The starting design was an 83-residue helical minibinder that sat against the N-terminal helix and neighbouring surface of acyl-coenzyme A thioesterase 13 from Anthoathecata.

Target sequence: MSQLLPIMKQFLKKFTSVNNFDRLAAPVELIAVNLDGKLKFQWTVDETQVNSYGTLHGGYTSFLADYTTSIALAAINNKNAGVSVDLSVTYLNPAKVGEIVFIETECKKLGKRLAFLEFQLKNSDGKLLATAKHTKFIGNETNLKD

Starting binder: DEAEKDLEEAIKLLRNGKIKRFRAKIERFIKKYGEEDEEVRILLRFVFFLLLSGNIGDFESKEEFIEQVIKFFRERKREKKKQ

In silico complex, binder last:
């Protein structure tokens, strides 16, 4: 009997329950962990997540691209958490309060010093709402005197 | 068993501030136990990623965090013995 998904959900719930920036991800639920390290998440868009037009805020989407791909990196990387080098988000279609939306993450390449991660946001019909590419530095820790 | 012993040794290293040795032990642990069980490999990478980031959420300690991993191993071992 597999308990991987329930355990990872428990860890993420505790991870997002402290008073720091990552608590903004608390509404977003991990719903699948594939054995190749791809992750799926879902949530229902709420009023605190929309812009002045009443649609899902691009900044929230960008934060989730950073957050969820970092969790996906954790599934395949035994080195370090890394630091972001670049995050590029393409916003394609809006989402409104009450819509259920889905995130799919993938690590496209895990190099010695760089990880290349991808993010897709879709609605329940499978329509693509946003995409992102996230590059993280995961090399050996160096200080300013390197 | 051997997996539990290896994790307990890792906890001792972490408790004593031996971070470099902790990382080395964890890397060997993932290679040793993750080769045969992909769910174990994914969980261990995820758990150790969080520990190394220093971002363990509202767990009271890194030791408590590891105790949950040990519980996972114990239950998975029981399930395999029922086969």
């Amino acid at each position: 009997m597999s308990q991987l998904l329930p355990i990872m959900k428990q860890f993420l719930k505790k991870f997002t329950s402290v008073n720091n920036f990552d608590r903004l991800a608390a509404p977003v639920e991990l719903i699948a962990v594939n054995l190749d390290g791809k992750l799926k998440f879902q949530w229902t868009v709420d009023e605190t997540q929309v812009n002045s037009y009443g649609t899902l805020h691009g900044g929230y989407t960008s934060f989730l691209a950073d957050y969820t791909t970092s969790i996906a990196l954790a599934a395949i990387n035994n080195k370090n958490a890394g630091v972001s080098v670049d995050l590029s988000v393409t916003y394609l279609n809006p989402a409104k309060v009450g819509e259920i939306v889905f995130i799919e993450t993938e690590c496209k390449k895990l190099g010695k010093r760089l990880a290349f991660l991808e993010f897709q946001l879709k609605n329940s019909d499978g329509k693509l709402l946003a995409t992102a590419k996230h590059t993280k530095f995961i090399g050996n820790e160096t200080n300013l005197k390197d | 068993d051997e997996a539990e012993k290896d994790l307990e040794e890792a906890i001792k290293l972490l408790r004593n501030g031996k971070i470099k040795r902790f990382r080395a032990k964890i890397e060997r642990f993932i290679k040793k136990y993750g080769e045969e069980d992909e769910e174990v490999r994914i969980l261990l990478r995820f758990v150790f990623f969080l520990l190394l980031s220093g971002n363990i959420g509202d767990f009271e300690s890194k030791e408590e965090f590891i105790e949950q991993v040990i519980k996972f191993f114990r239950e998975r071992k029981r399930e395999k013995k029922k086969q």

All structures and binding changes were computed predictions rather than measurements. Residues belong to the binder unless identified as the target's.

The binder's third helix supplied most of the interface. I42, L43, F46, V47 and L50 covered a hydrophobic strip including target L4, I7, M8, F11, L12 and F15, while F49 rested on target A74 and A81. The fourth helix added F59, F65 and F72 along that strip. At the edges, E39 hydrogen-bonded to target S2, and N55 to target D22. Each variant was made from, and compared with, the best design so far, termed the parent.

Predicted binding after I30V and E38D was about unchanged. In helix 2, valine gave up only a marginal contact with target N78, and in helix 3, aspartate lay against target L35 as glutamate had. The shorter side chains appeared to be tolerated, but the starting design remained the parent.

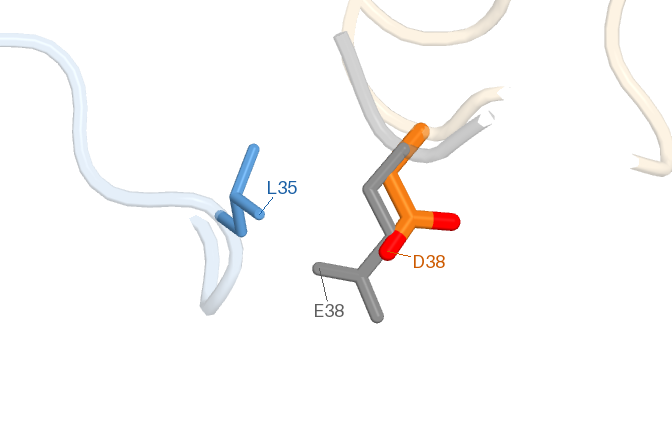
E38D beside target L35, with the old side chain gray, the new one orange and target residues blue. Only one of the repeated predictions is pictured each time, with dashes for its possible hydrogen bonds; the discussion ignores those that don't recur across predictions.

Modelled binding after F65M was far better than that of the parent. In helix 4, phenylalanine had touched only target F11, whereas methionine reached target F15 as well. F59 also gained contact with target F15, although F46 left target I71. A flexible, nonpolar chain probably fitted around the target's aromatic rings more easily than another rigid ring. This variant became the parent.

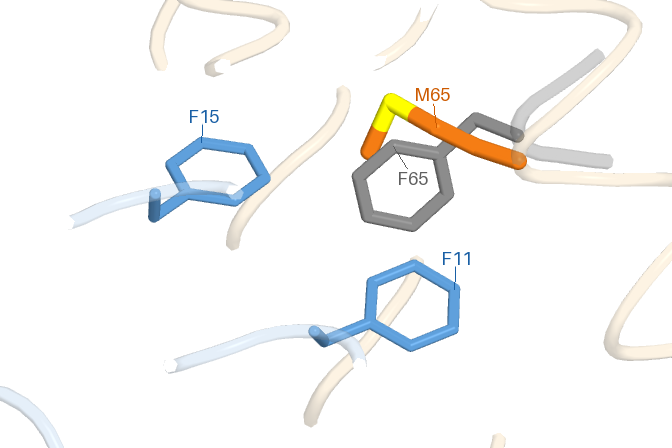
F65M with target F11 and F15.

Together, E39R, F46V and F59Y sharply lowered predicted affinity. E39 had hydrogen-bonded to target S2, F46 had covered target M8, F11 and L12, and F59 had met target F11, K14 and F15. The variant could not be placed reliably, so its contacts were unknown. Shrinking the central F46 may have left a cavity, but the charge reversal or added hydroxyl could also have contributed.

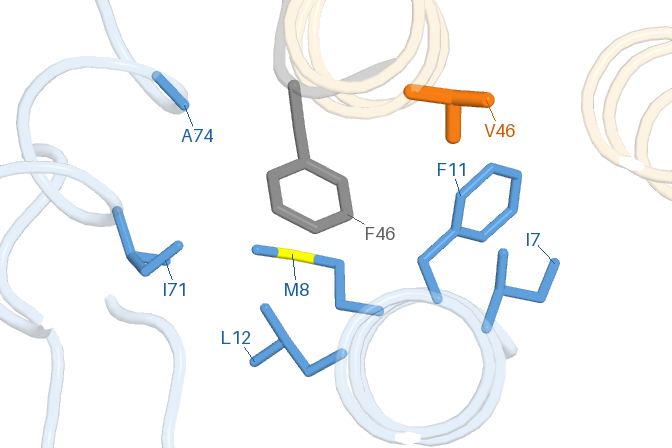
F46V, laid onto the parent's pose, among target I7, M8, F11, L12, I71 and A74.

S61T and Q68K, both in helix 4, were predicted to strengthen binding. Lysine kept glutamine's contact with target F11, extended to target I7 and hydrogen-bonded to target Q10. T61 grazed target K14, where serine had made no lasting contact. Lysine's hydrocarbon stem and polar tip plausibly suited the border of the hydrophobic strip, although neither substitution was tested alone. Both were carried forward.

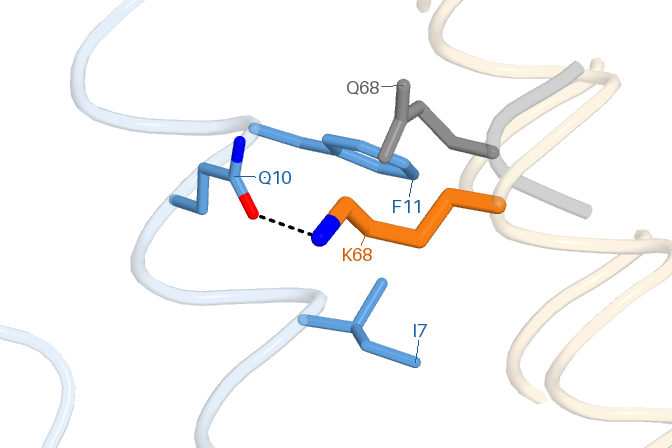
Q68K with target I7, Q10 and F11.

With I26K, I30L and L51V installed, the design was expected to be a superior binder. I26, in helix 2, had lacked a stable partner, whereas lysine hydrogen-bonded to the backbone of target N77 and lay along target N78. Position 30 still only brushed target N78, and position 51 stayed out of contact. R45 also gained hydrogen bonds to target A75 and N78. Better polar pairing around this target loop may explain the joint gain, and all three substitutions entered the parent.

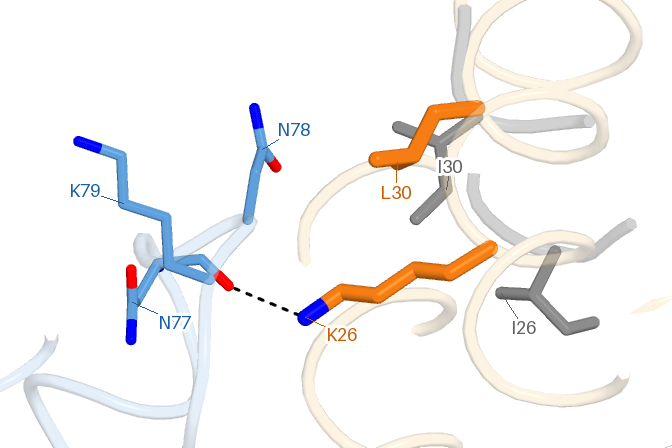
I26K and I30L near target N77, N78 and K79.

Computed binding after L43H and M65F was greatly reduced. L43 had packed against target L4 and I7, and M65 against target F11 and K14, but no dependable arrangement emerged for the variant. Histidine brought polarity to a nonpolar patch, while M65F reversed an earlier favorable substitution, so either could have been costly.

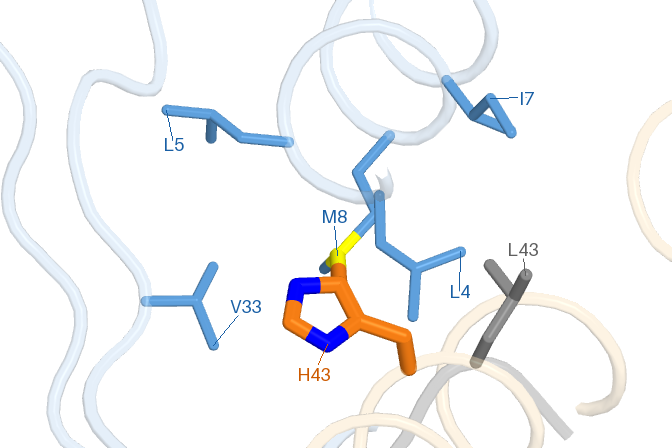
L43H among target L4, L5, I7, M8 and V33.

After E39D and L43Q, predicted binding was far worse than the parent's. The shorter D39 lost the hydrogen bond to target S2 and the contact with target L4, touching target M1 instead. Q43 left target I7 and hydrogen-bonded to target S2 and the backbone of target Q3 and L4. These new bonds apparently did not compensate for the lost interactions, which included those of K26.

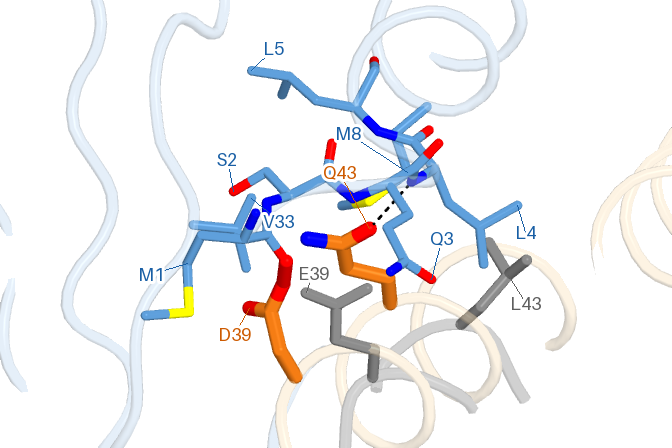
L43Q and E39D with target M1, S2, Q3, L4 and M8.

The combination of L43V, N55T and E79Q lowered modelled affinity substantially. Valine retained target I7 but no longer reached target L4. In the loop after helix 3, threonine still lay on target F15 and V18, yet lacked asparagine's hydrogen bonds to target N20, D22 and the F15 backbone. Position 79 remained barely in reach of target M1, making the other two substitutions the likelier causes.

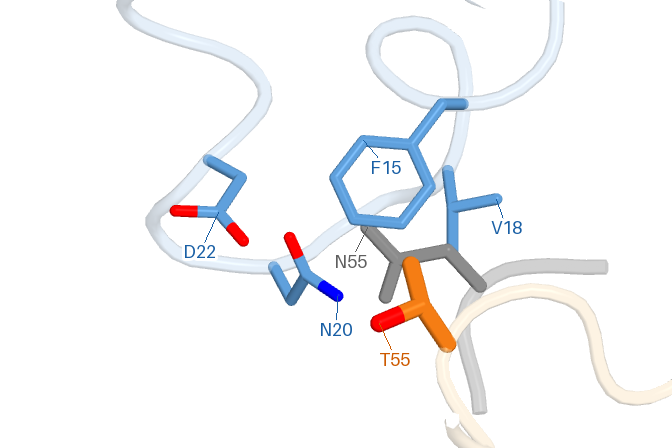
N55T with target F15, V18, N20 and D22.

G17M, K26D and F46Y severely weakened predicted binding. The variant's placement was uncertain, leaving only the parent's contacts to interpret. G17 had skirted target D146, K26 had bonded to the backbone of target N77, and F46 had rested on target M8 and L12. Aspartate cannot replace lysine as a hydrogen-bond donor, and tyrosine's hydroxyl may have been unwelcome in nonpolar surroundings, but these effects could not be separated.

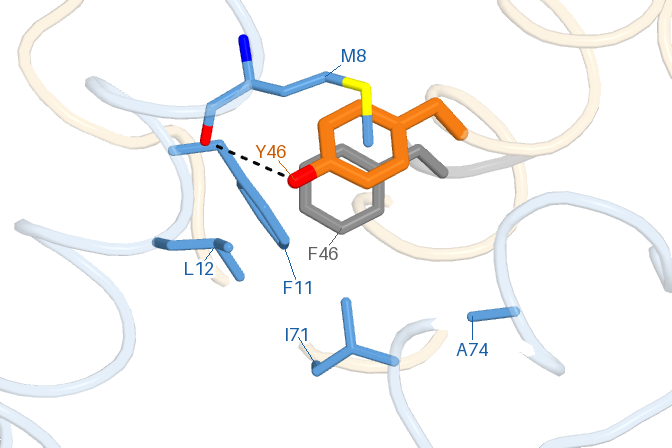
F46Y among target M8, F11, L12, I71 and A74.

With F49L alone, the design was predicted to be a far inferior binder. The ring on helix 3 had spanned target F15, I71, A74 and A81, whereas leucine reached only target A74 and N80. K26 also shifted its backbone hydrogen bond from target N77 to K79. Hydrophobicity alone thus seemed insufficient, and the breadth of phenylalanine probably mattered for bridging the two target helices.

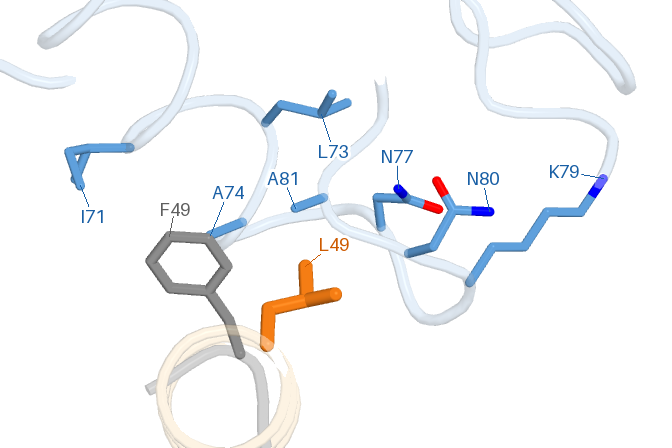
F49L with target I71, A74, N80 and A81.

Modelled binding after G17M was reduced. The loop glycine had lightly touched target D146, and methionine found no consistent partner. Nearby, K20 lost its hold on target D146, and R23 on target L144. Because glycine permits backbone angles that other residues resist, replacing it may have disturbed how the start of helix 2 met the target's C-terminal tail.

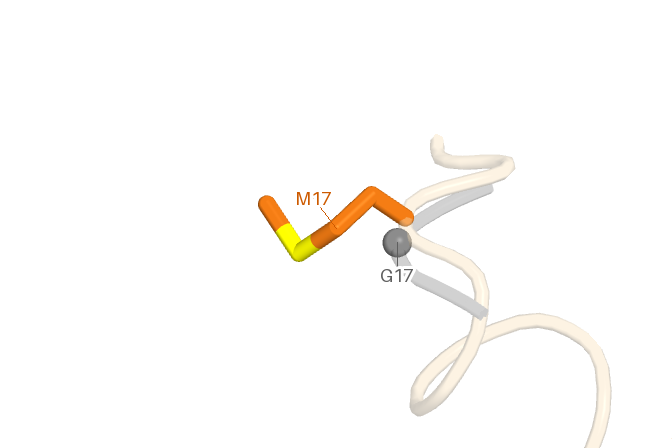
G17M, with no target residue close enough to be drawn.

Binding after F49L and N55L was computed to be far worse than that of the parent. L49 kept target A74 and A81 but lost target F15 and I71. L55 touched only target F15 and made none of asparagine's hydrogen bonds. Since F49L had already been very damaging alone, the added cost of N55L was unclear.

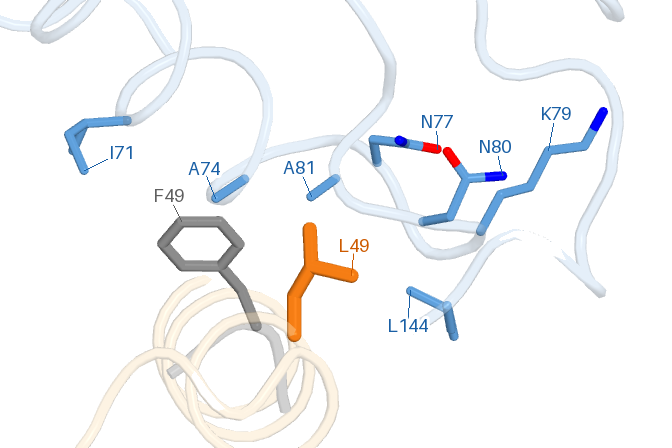
F49L near target I71, A74, A81 and L144.

K18F and R41H together lowered expected affinity. Both before and after, loop position 18 only grazed target D146, and position 41 in helix 3 only grazed target N78, so their own contacts did not explain the decline. The effect may have been indirect, as K26 lost target N77 and N78, and K68 lost target I7.

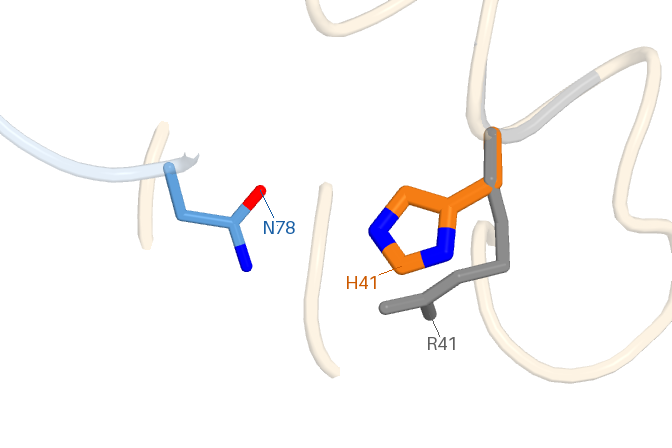
R41H beside target N78.

L43V and F46W were predicted to weaken binding greatly. In the parent, these helix 3 neighbours had together covered target L4, I7, M8 and L12; the variant had no well-defined bound position. Valine had previously fallen short of target L4, and tryptophan may have been too bulky for the space that phenylalanine filled.

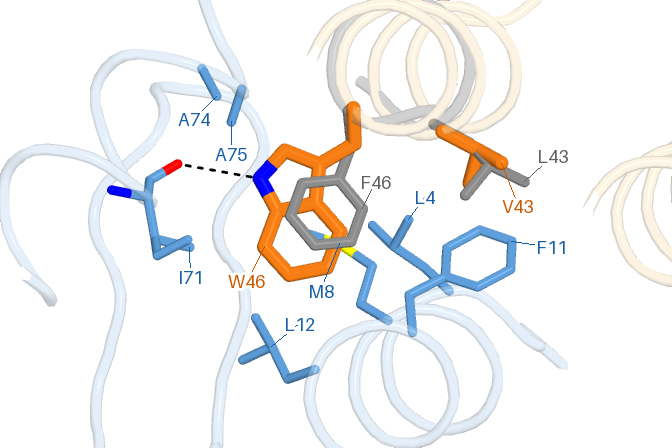
F46W and L43V among target L4, M8, F11, L12 and I71.

With N55I installed, the design was modelled as a much poorer binder. Isoleucine preserved the packing on target F15 and V18 but lost the hydrogen bonds to target N20, D22 and the F15 backbone. This single substitution suggested that asparagine's amide, which both donates and accepts hydrogen bonds, anchored the loop. Threonine and leucine had forfeited the same bonds.

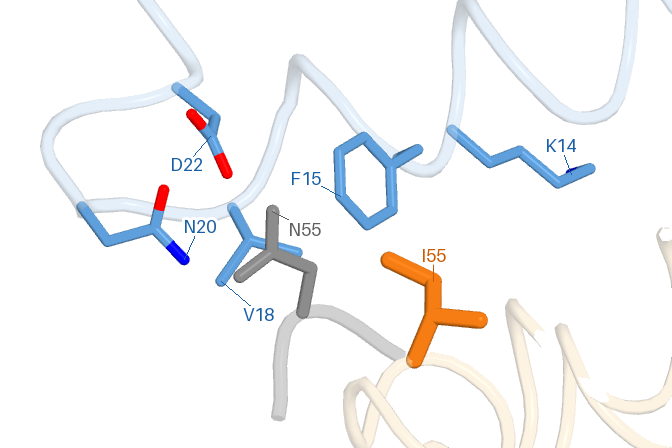
N55I with target K14, F15, V18, N20 and D22.

Predicted binding after I19L, E39Q and F49R fell steeply. Position 19 in helix 2 exchanged a backbone hydrogen bond with target D146 for contact with target L144, and Q39 kept target L4 but lost target S2. R49 bonded to the backbone of target N77, K79 and N80 while abandoning target F15 and I71. As with leucine, losing the aromatic bridge was a plausible cause, though not an isolated one here.

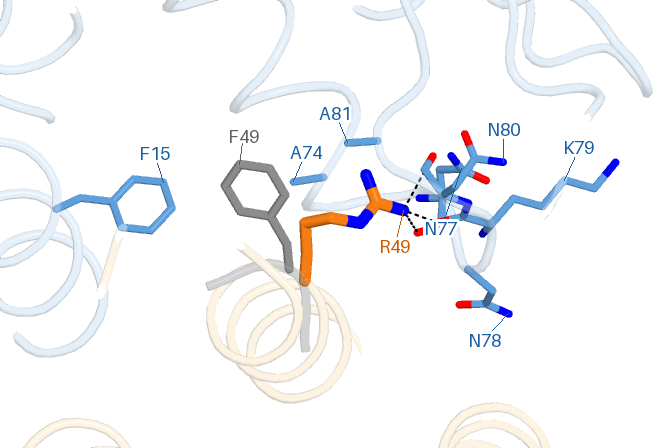
F49R with target F15, A74, N77, K79, N80 and A81.

After E39K, F46Y and F72W, modelled binding was far below the parent's. E39 had engaged target S2 and L4, F46 had met target M8 and L12, and F72 had covered target Q3, L4 and I7. No trustworthy complex was obtained for comparison. A charge reversal and two enlarged aromatic side chains may have spoiled the fit along the target's N-terminal helix.

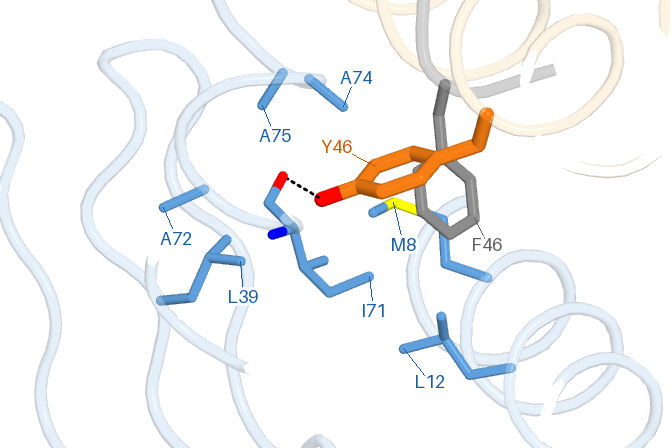
F46Y near target M8, L12, I71, A74 and A75.

E27V, F46Y and E75Y lowered predicted affinity by a wide margin. Y46 kept target M8 but left target L12 for I71, A74 and A75, hydrogen-bonding to the backbone of target I71. V27 lost a faint contact with target N78, while Y75 settled against target Q3, which glutamate had scarcely reached. K20 and R23 also lost the target's tail. Accommodating the hydroxyl at position 46 may have shifted the binder, although the accompanying substitutions prevented a firm attribution.

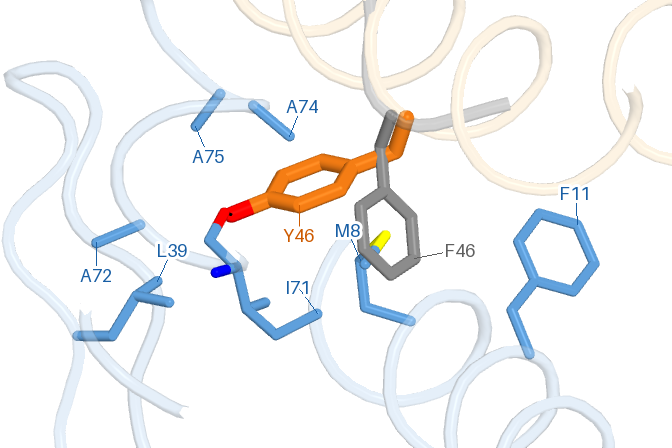
F46Y among target M8, F11, I71, A74 and A75.

The best design overall was the parent carrying I26K, I30L, L51V, S61T, F65M and Q68K. It was predicted to bind far better than the starting design, with a confidently modelled interface.

Final binder: DEAEKDLEEAIKLLRNGKIKRFRAKKERFLKKYGEEDEEVRILLRFVFFLVLSGNIGDFETKEEMIEKVIKFFRERKREKKKQ

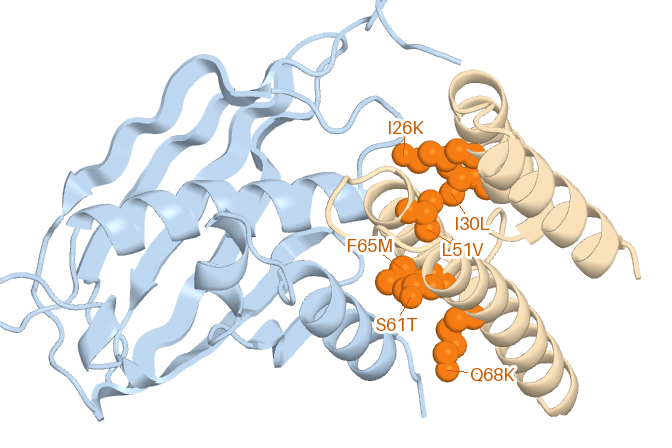
The final complex, with the target pale blue, the binder pale orange and side chains that differ from the start as orange spheres.

Taken together, the predictions favored a closely fitted hydrophobic face over the target's N-terminal helix, carried by I42, L43, F46, V47, F49, L50, M65 and F72, with polar anchors at its rim. Single substitutions gave the clearest preferences: flexible methionine at 65 beside target F11, phenylalanine at 49 bridging target F15 and I71, asparagine at 55 bonding to target N20 and D22, and, less strongly, glycine at 17. Combined substitutions supported, with less certainty, leucine at 43, phenylalanine at 46, glutamate at 39 facing target S2, lysine at 26 facing target N77 and N78, and lysine at 68 across target I7 and F11. The predictions disfavored variants that resized or added polarity to positions 43, 46 and 49, even when new hydrogen bonds formed, and those that removed the amide at 55.